The starting design is a 122-residue nanobody modelled against UPF0102 protein GCM10011489_18030, from Actinomycetes.

Target sequence: MSRAELGRWGEDVAAEYLGSLGWVILERNWCAVRSVAGVAGELDIIAVDGETLVVVEVKTRAGGLYDDPAEAVTRAKLAKMRSLTRAWLSGSERYWPTVRFDVVSVHRDDIDDRRIRHLRGVF

Starting binder sequence: EVKLVESGGGLVQPGGSLRLSCAASGFAVSIADMAWYRQTPGKQRDLVADIFDSGGLEYGDSVKGRFTISRDNTKNTVYLQMNSLKPEDTAVYYCTAEFRDPLNPGNAIVSWGQGTQVTVSS

A model of the two together, with the target as the first chain:
């Protein structure tokens, strides 16, 4: 399985998981125009949990030791996510006063099993 | 309760200057990422300038060297000093804030002002 195929699989798993929570998915792989966001980049999943807009970074891993601690995004990645999110919000017709940044880690075991860890509110 | 009020817009000739103000209430600007965006009719908002809670700065490419964002914590106000104004700077300028929700840690509050018009024409 290529890195790209693994990434797509992980995002599909994350989207299915978020849907099982009753969240509404608004965007997947949303790409910002640099002039709007100040940076080039992409947001993995934009979803709604009740009244809260949730931007979800998906991390996918296959094989190796499972024993990863709960993972947050780096400070630089979070700053980029925040800038991209403001760009998305600037074009939204709906007002979103509350935003949350989550991480969903998807680990694929050797036998094609999957484990999901969900870190809520890494901001 | 969170509120941003922009002011200082107006009509100015090319080459002129304006200073925009964004007065904040309901939170301290010192704990927030504050930014200015601008929008022309029919287009999405573009980033003009960003001042992070760390003090870091970022500017849109078209305004670098001409515009300066700053923060006055005692007045709870963010400014955009705009020098050497050009007709293409004509837009509605919006202030925005993003900060940690004190009541729901892990959430961010994002707020936008109503905007102030800047018109640059001879």
């Amino acid at each position: 399985m290529s890195r790209a195929e693994l990434g797509r699989w992980g995002e599909d798993v994350a989207a299915e998981y978020l849907g099982s929570l009753g969240w509404v998915i608004l965007e997947r792989n949303w790409c910002a125009v640099r002039s709007v966001a100040g940076v080039a980049g992409e947001l993995d999943i934009i979803a709604v949990d009740g009244e809260t807009l949730v931007v979800v970074e998906v991390k996918t891993r296959a094989g190796g030791l499972y024993d990863d601690p709960a993972e947050a995004v780096t400070r630089a990645k979070l700053a980029k996510m925040r800038s991209l999110t403001r760009a998305w919000l600037s074009g939204s017709e709906r007002y979103w006063p509350t935003v949350r940044f989550d991480v969903v880690s998807v680990h694929r075991d050797d036998i094609d099993d999957r484990r999901i860890r969900h870190l809520r509110g890494v901001f | 309760e969170v509120k941003l009020v922009e002011s200082g817009g107006g009509l100015v000739q090319p080459g002129g200057s304006l200073r925009l103000s964004c007065a904040a209430s309901g939170f301290a600007v010192s704990i927030a990422d504050m930014a200015w965006y601008r929008q022309t009719p029919g287009k999405q908002r573009d980033l003009v300038a960003d001042i992070f809670d760390s003090g870091g700065l970022e500017y849109g490419d078209s305004v670098k060297g001409r515009f300066t964002i700053s923060r006055d914590n005692t007045k709870n106000t963010v400014y955009l000093q705009m020098n050497s104004l050009k007709p293409e700077d004509t837009a509605v300028y919006y202030c925005t804030a993003e900060f940690r929700d004190p009541l729901n840690p892990g959430n961010a509050i994002v707020s936008w002002g109503q905007g102030t018009q800047v018109t640059v024409s001879s």

All structures and binding effects here come from computation rather than experiment. Residues are numbered sequentially along each chain, not by an antibody scheme.

The binder's third loop, CDR3, lies along a target strand, where binder Ala108 and Val110 form backbone hydrogen bonds with target Val99 and Pro97. On a nearby helix, target Arg82 forms salt bridges with binder Asp33 and Glu98, and target Arg86 with binder Asp50 and Glu98. The nanobody's framework also takes part, touching target Ser35, Ala37, Arg86 and Ser90.

## Trial 1

Q: How does the binder fare with glycine in place of Ser30 and tyrosine in place of Ala108?

A: It outperforms the starting design in silico and becomes the running best. Position 30, in CDR1, has no lasting contact with the target either way. Tyr108 keeps the backbone bond to target Val99 and rests against target Arg82 and Phe101, whereas alanine touched target Phe123. Binder Arg100 also loses its packing against that residue. An aromatic ring suits both arginine and phenylalanine neighbours, though neither replacement is tested alone.

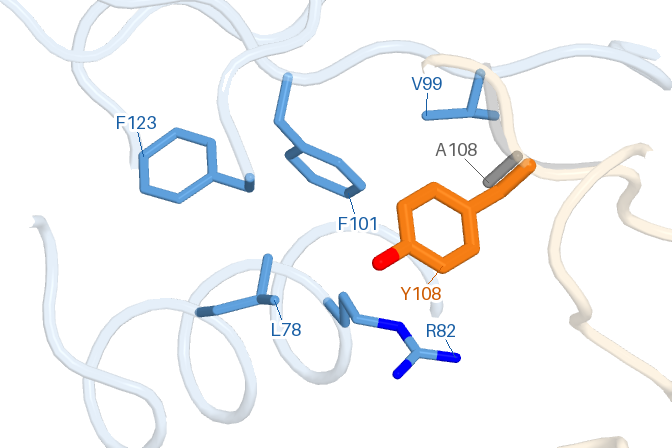
Tyrosine (orange) in place of Ala108 (gray), with target residues including Arg82, Val99 and Phe101 in blue. Throughout, dashed lines are the polar contacts of just the one model drawn; only those that persist from model to model count as bonds in the text.

## Trial 2

Q: What happens with histidine in place of the binder's Gly106, in CDR3?

A: Predicted binding is worse, so glycine stays. It only grazes target Arg100 and Gly121. The histidine variant cannot be placed reliably, which leaves the cause open.

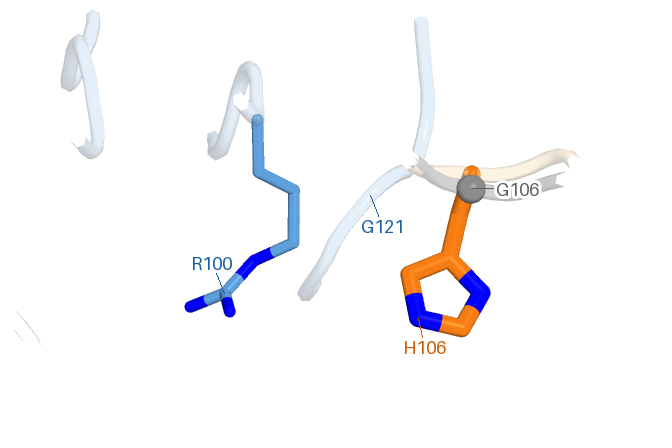
Histidine in place of Gly106, near target Arg100 and Gly121.

## Trial 3

Q: What is the effect of valine in place of binder Tyr108?

A: The variant underperforms the running best by a wide margin in silico and is dropped. No dependable structure emerges for it. Valine lacks the ring that lay against target Arg82 and Phe101. Since the smaller alanine could sit here, valine's branching next to the backbone may also be awkward.

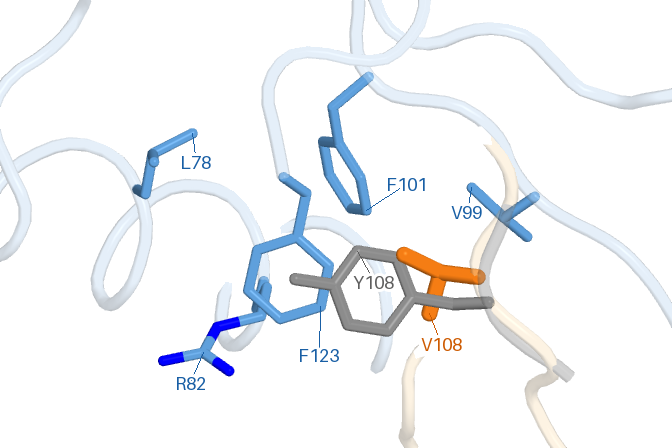
Valine in place of Tyr108, with target Arg82, Val99 and Phe101.

## Trial 4

Q: How does the binder respond to asparagine in place of Asp33 and alanine in place of Glu98?

A: It is predicted to bind far worse, and neither replacement is kept. Asp33, in CDR1, paired with target Arg82, while Glu98, in CDR3, paired with target Arg82 and Arg86 and also packed against the former. The new arrangement is uncertain. Removing both charges while shrinking position 98 may leave these arginines with too little to hold, but the two effects cannot be separated.

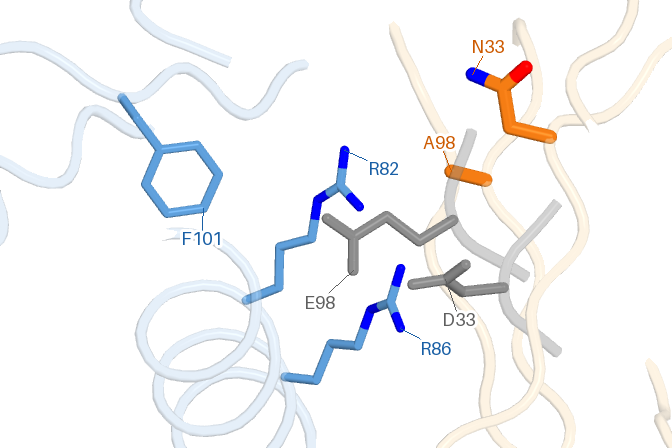
Asparagine in place of Asp33 and alanine in place of Glu98, with target Arg82, Arg86 and Phe101.

## Trial 5

Q: What follows from giving the binder tryptophan in place of Ala35, glutamine in place of Asn107 and isoleucine in place of Tyr108?

A: In silico, the combination underperforms heavily, and the running best stands. Beforehand, Ala35 brushed target Arg86, Asn107 leaned on target Thr98, and Tyr108 lay against target Arg82 and Phe101. With three replacements and no trustworthy model of the complex, this trial cannot assign the loss to any one.

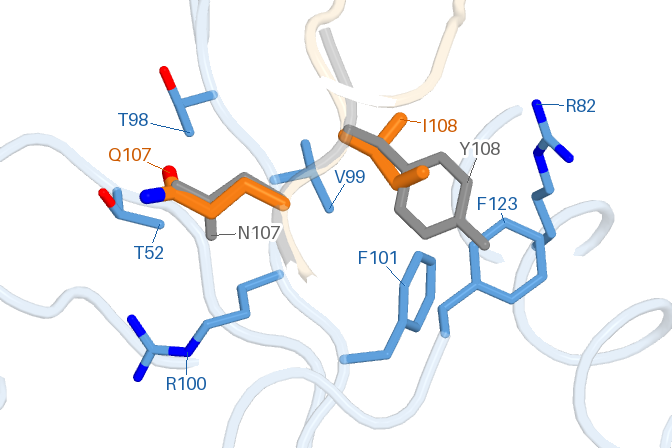
Glutamine in place of Asn107 and isoleucine in place of Tyr108, with target Arg82, Thr98, Val99 and Phe101.

## Trial 6

Q: What does isoleucine in place of binder Tyr108 do on its own?

A: Binding is predicted to be far worse, so tyrosine remains. This replacement alone could therefore account for the previous result. Its contacts are unresolved, but isoleucine resembles valine in branching early and having no ring. Being hydrophobic is apparently not enough beside target Arg82 and Phe101.

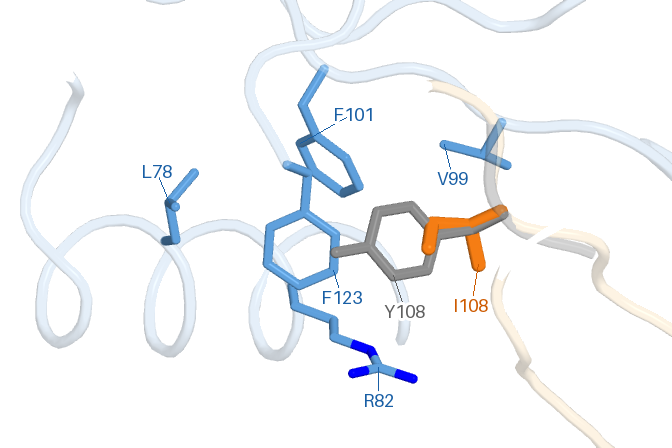
Isoleucine in place of Tyr108, among target Leu78, Arg82, Phe101 and Phe123.

## Trial 7

Q: How does leucine in place of the binder's Val110, in CDR3, compare?

A: It underperforms the running best in silico and is set aside. Valine nestles against target Leu89 and Val99 while its backbone bonds to target Pro97. The leucine variant's placement is unclear, but its branch lies one carbon farther out, a shape that may fit this patch less well.

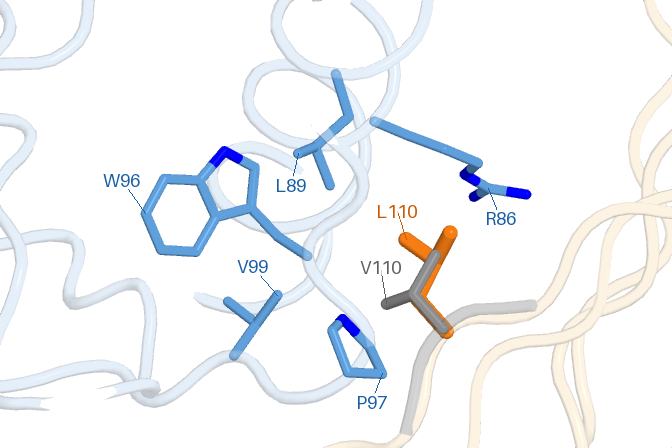
Leucine in place of Val110, with target Leu89, Pro97 and Val99.

## Trial 8

Q: How does isoleucine in place of binder Val110 compare?

A: This design is predicted to bind better and becomes the running best. Ile110 retains the packing with target Leu89 and Val99 and the backbone bond to target Pro97. It probably fills the patch a little more while preserving valine's early branch, which favors an extended backbone. Leucine is the same size, so shape seems to decide.

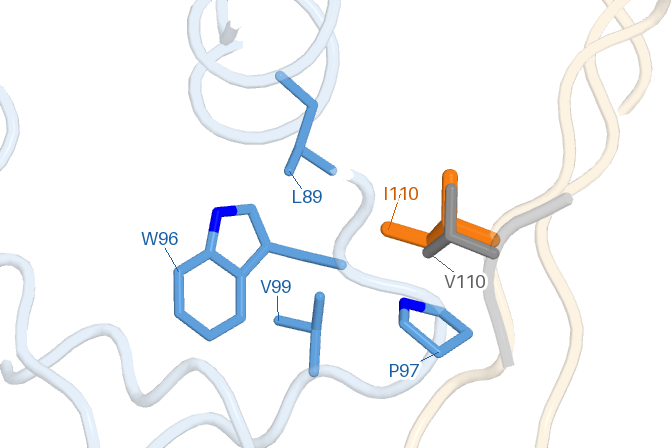
Isoleucine in place of Val110, with target Leu89, Trp96, Pro97 and Val99.

## Trial 9

Q: What happens to the binder with tyrosine in place of Asp33 and glutamate in place of Asn107?

A: It greatly underperforms in silico, and both replacements are discarded. Asp33 had a salt bridge to target Arg82, and Asn107 touched target Thr98. Tyrosine cannot form that bridge, and glutamate adds length and charge beside the strand. Without a reliable structure, either or both could be responsible.

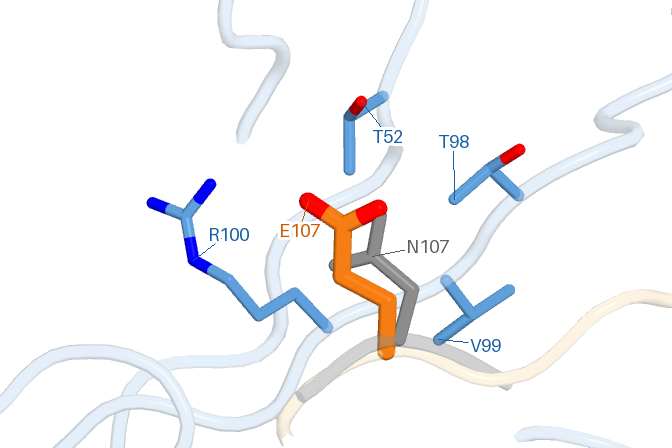
Glutamate in place of Asn107, near target Thr52, Thr98 and Arg100.

## Trial 10

Q: With Ile110 now in the binder, what does histidine in place of Gly106 do?

A: The prediction is again for worse binding, and glycine is retained. Glycine lightly skims target Val99, Arg100, Phe101 and Gly121, whereas histidine presses against that Gly121 and hydrogen-bonds to its backbone. These added contacts do not explain the decline.

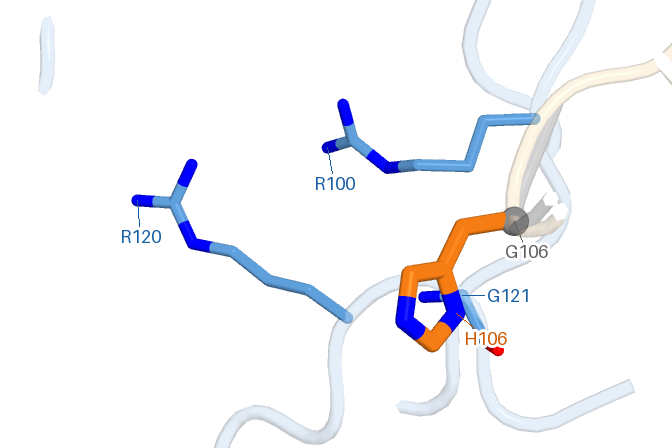
Histidine in place of Gly106, with target Arg100, Arg120 and Gly121.

## Trial 11

Q: What about arginine in place of binder Gly106?

A: Arginine also underperforms in silico, leaving the running best unchanged. It makes closer contact with target Gly121 than glycine does, but brings a positive charge toward target Arg100, which may count against it.

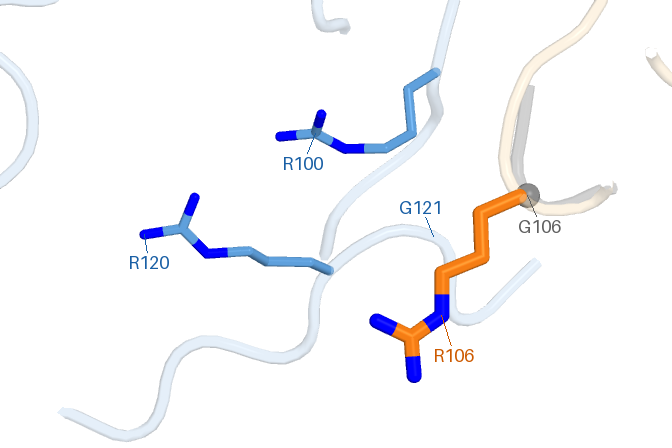
Arginine in place of Gly106, beside target Arg100, Arg120 and Gly121.

## Trial 12

Q: What is the effect of methionine in place of the binder's Glu98?

A: The design is predicted to bind far better and takes over as the running best. Glutamate offered packing and a salt bridge to target Arg82. Methionine gives up the bridge, keeps the packing and reaches target Phe101. Elsewhere, binder Asp53 gains a salt bridge to target Arg82, binder Arg100 regains target Phe123, and binder Ile110 meets target Thr98. A long, flexible, nonpolar side chain plausibly suits this spot better than a charge, especially when other acids can pair with the arginine.

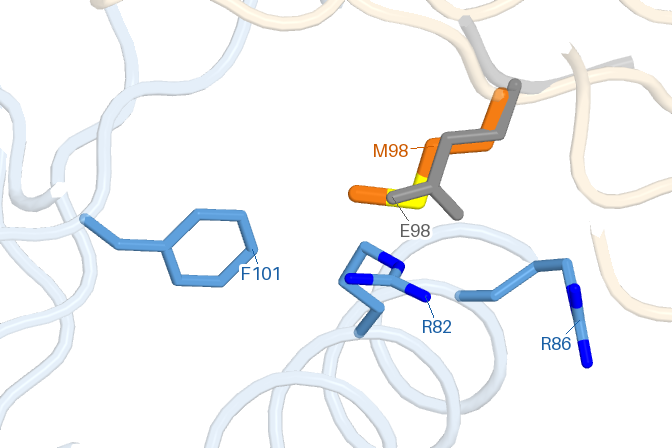
Methionine in place of Glu98, with target Arg82, Arg86 and Phe101.

## Trial 13

Q: How does the binder fare with isoleucine in place of Asp33 and glutamine in place of Tyr108?

A: Predicted binding is much worse, and neither is carried forward. Ile33 trades the salt bridge with target Arg82 for packing. Gln108 keeps the backbone bond to target Val99, hydrogen-bonds to target Arg82 and touches target Phe101 and Phe123, while binder Met98 loses its contact with target Phe101. A cost from removing the ring would fit the other trials at 108, but Ile33 may contribute.

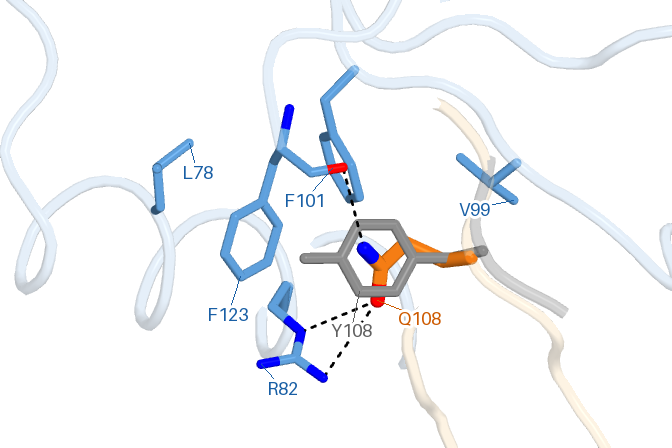
Glutamine in place of Tyr108, with target Arg82, Val99, Phe101 and Phe123.

## Trial 14

Q: With Met98 now in the binder, what does histidine in place of Gly106 do?

A: It performs about level with the running best in silico and is not adopted. Where glycine made only glancing contact, histidine again touches target Gly121 and bonds to its backbone. The same contacts accompanied a loss earlier, so the effect seems to depend on the rest of the binder.

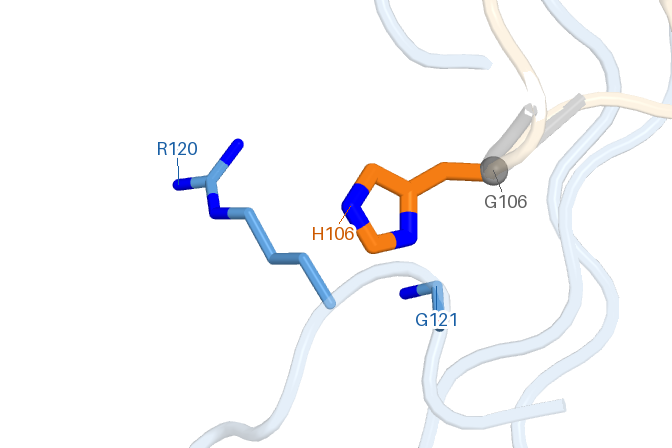
Histidine in place of Gly106, next to target Arg120 and Gly121.

## Trial 15

Q: What follows from giving the binder leucine in place of Asp33, leucine in place of Arg100 and isoleucine in place of Gly106?

A: Together they outperform the running best in silico, and all three are kept. Leu33 lies against target Arg82 instead of forming a salt bridge. Leu100, in CDR3, holds the contact with target Phe123, and Ile106 settles against target Arg100 and Gly121.

Elsewhere, binder Asp50 and Phe52 gain packing with target Arg86 and Ala79 respectively, and the backbone of binder Met98 hydrogen-bonds to target Arg82. Binder Tyr37, Met98 and Ile110 lose contact with target Ser90, Phe101 and Thr98 respectively. More nonpolar contact may explain the net gain, but no single replacement can be credited.

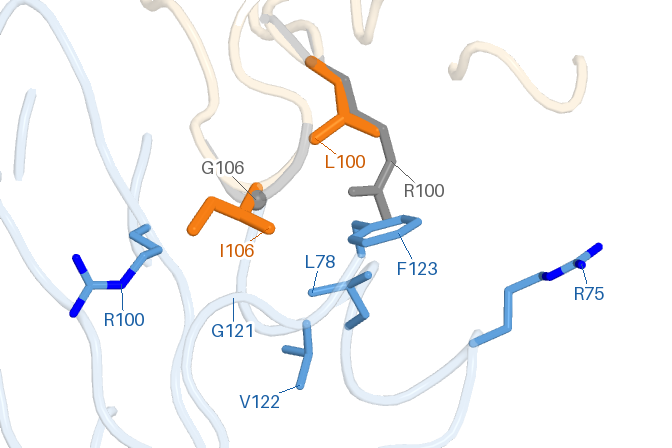
Leucine in place of binder Arg100 and isoleucine in place of Gly106, with target Arg100, Gly121 and Phe123.

## What the target wants

The best design overall comes from trial 15 and is predicted to bind far better than the start. It carries Gly30, Leu33, Met98, Leu100, Ile106, Tyr108 and Ile110.

Final binder sequence: EVKLVESGGGLVQPGGSLRLSCAASGFAVGIALMAWYRQTPGKQRDLVADIFDSGGLEYGDSVKGRFTISRDNTKNTVYLQMNSLKPEDTAVYYCTAMFLDPLNPINYIISWGQGTQVTVSS

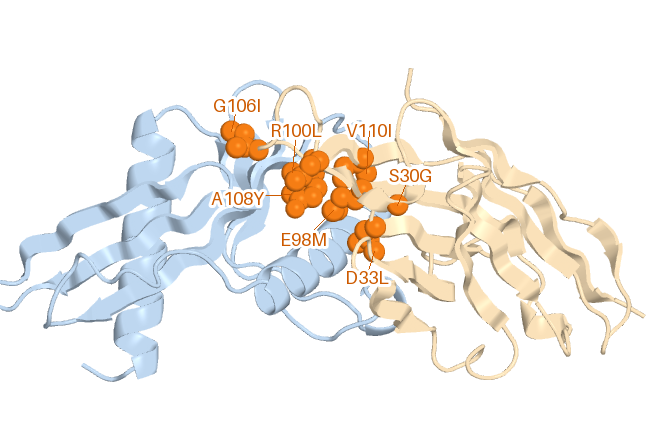
The final complex, with the target in pale blue, the binder in pale orange and side chains that differ from the start as orange spheres.

The predictions favor a CDR3 that bonds to the target's strand through its backbone and presents well-shaped, largely nonpolar side chains. That means methionine at binder position 98 against target Arg82 and Arg86, tyrosine at 108 against target Arg82 and Phe101, and isoleucine at 110 against target Leu89 and Val99. Leucines at binder positions 33 and 100 and isoleucine at 106 are favored as a set.

In the best model, the target's two helix arginines still have acidic partners in binder Asp53 and Asp50, and the framework holds target Ser35, Val36 and Ser90, although no trial tests those contacts directly.

The predictions argue against valine or isoleucine at binder position 108, leucine at 110 and arginine at 106, where histidine also brings no gain. They likewise disfavor pairing asparagine at 33 with alanine at 98: the designs that give up these acids and still improve put nonpolar packing against target Arg82 in their place.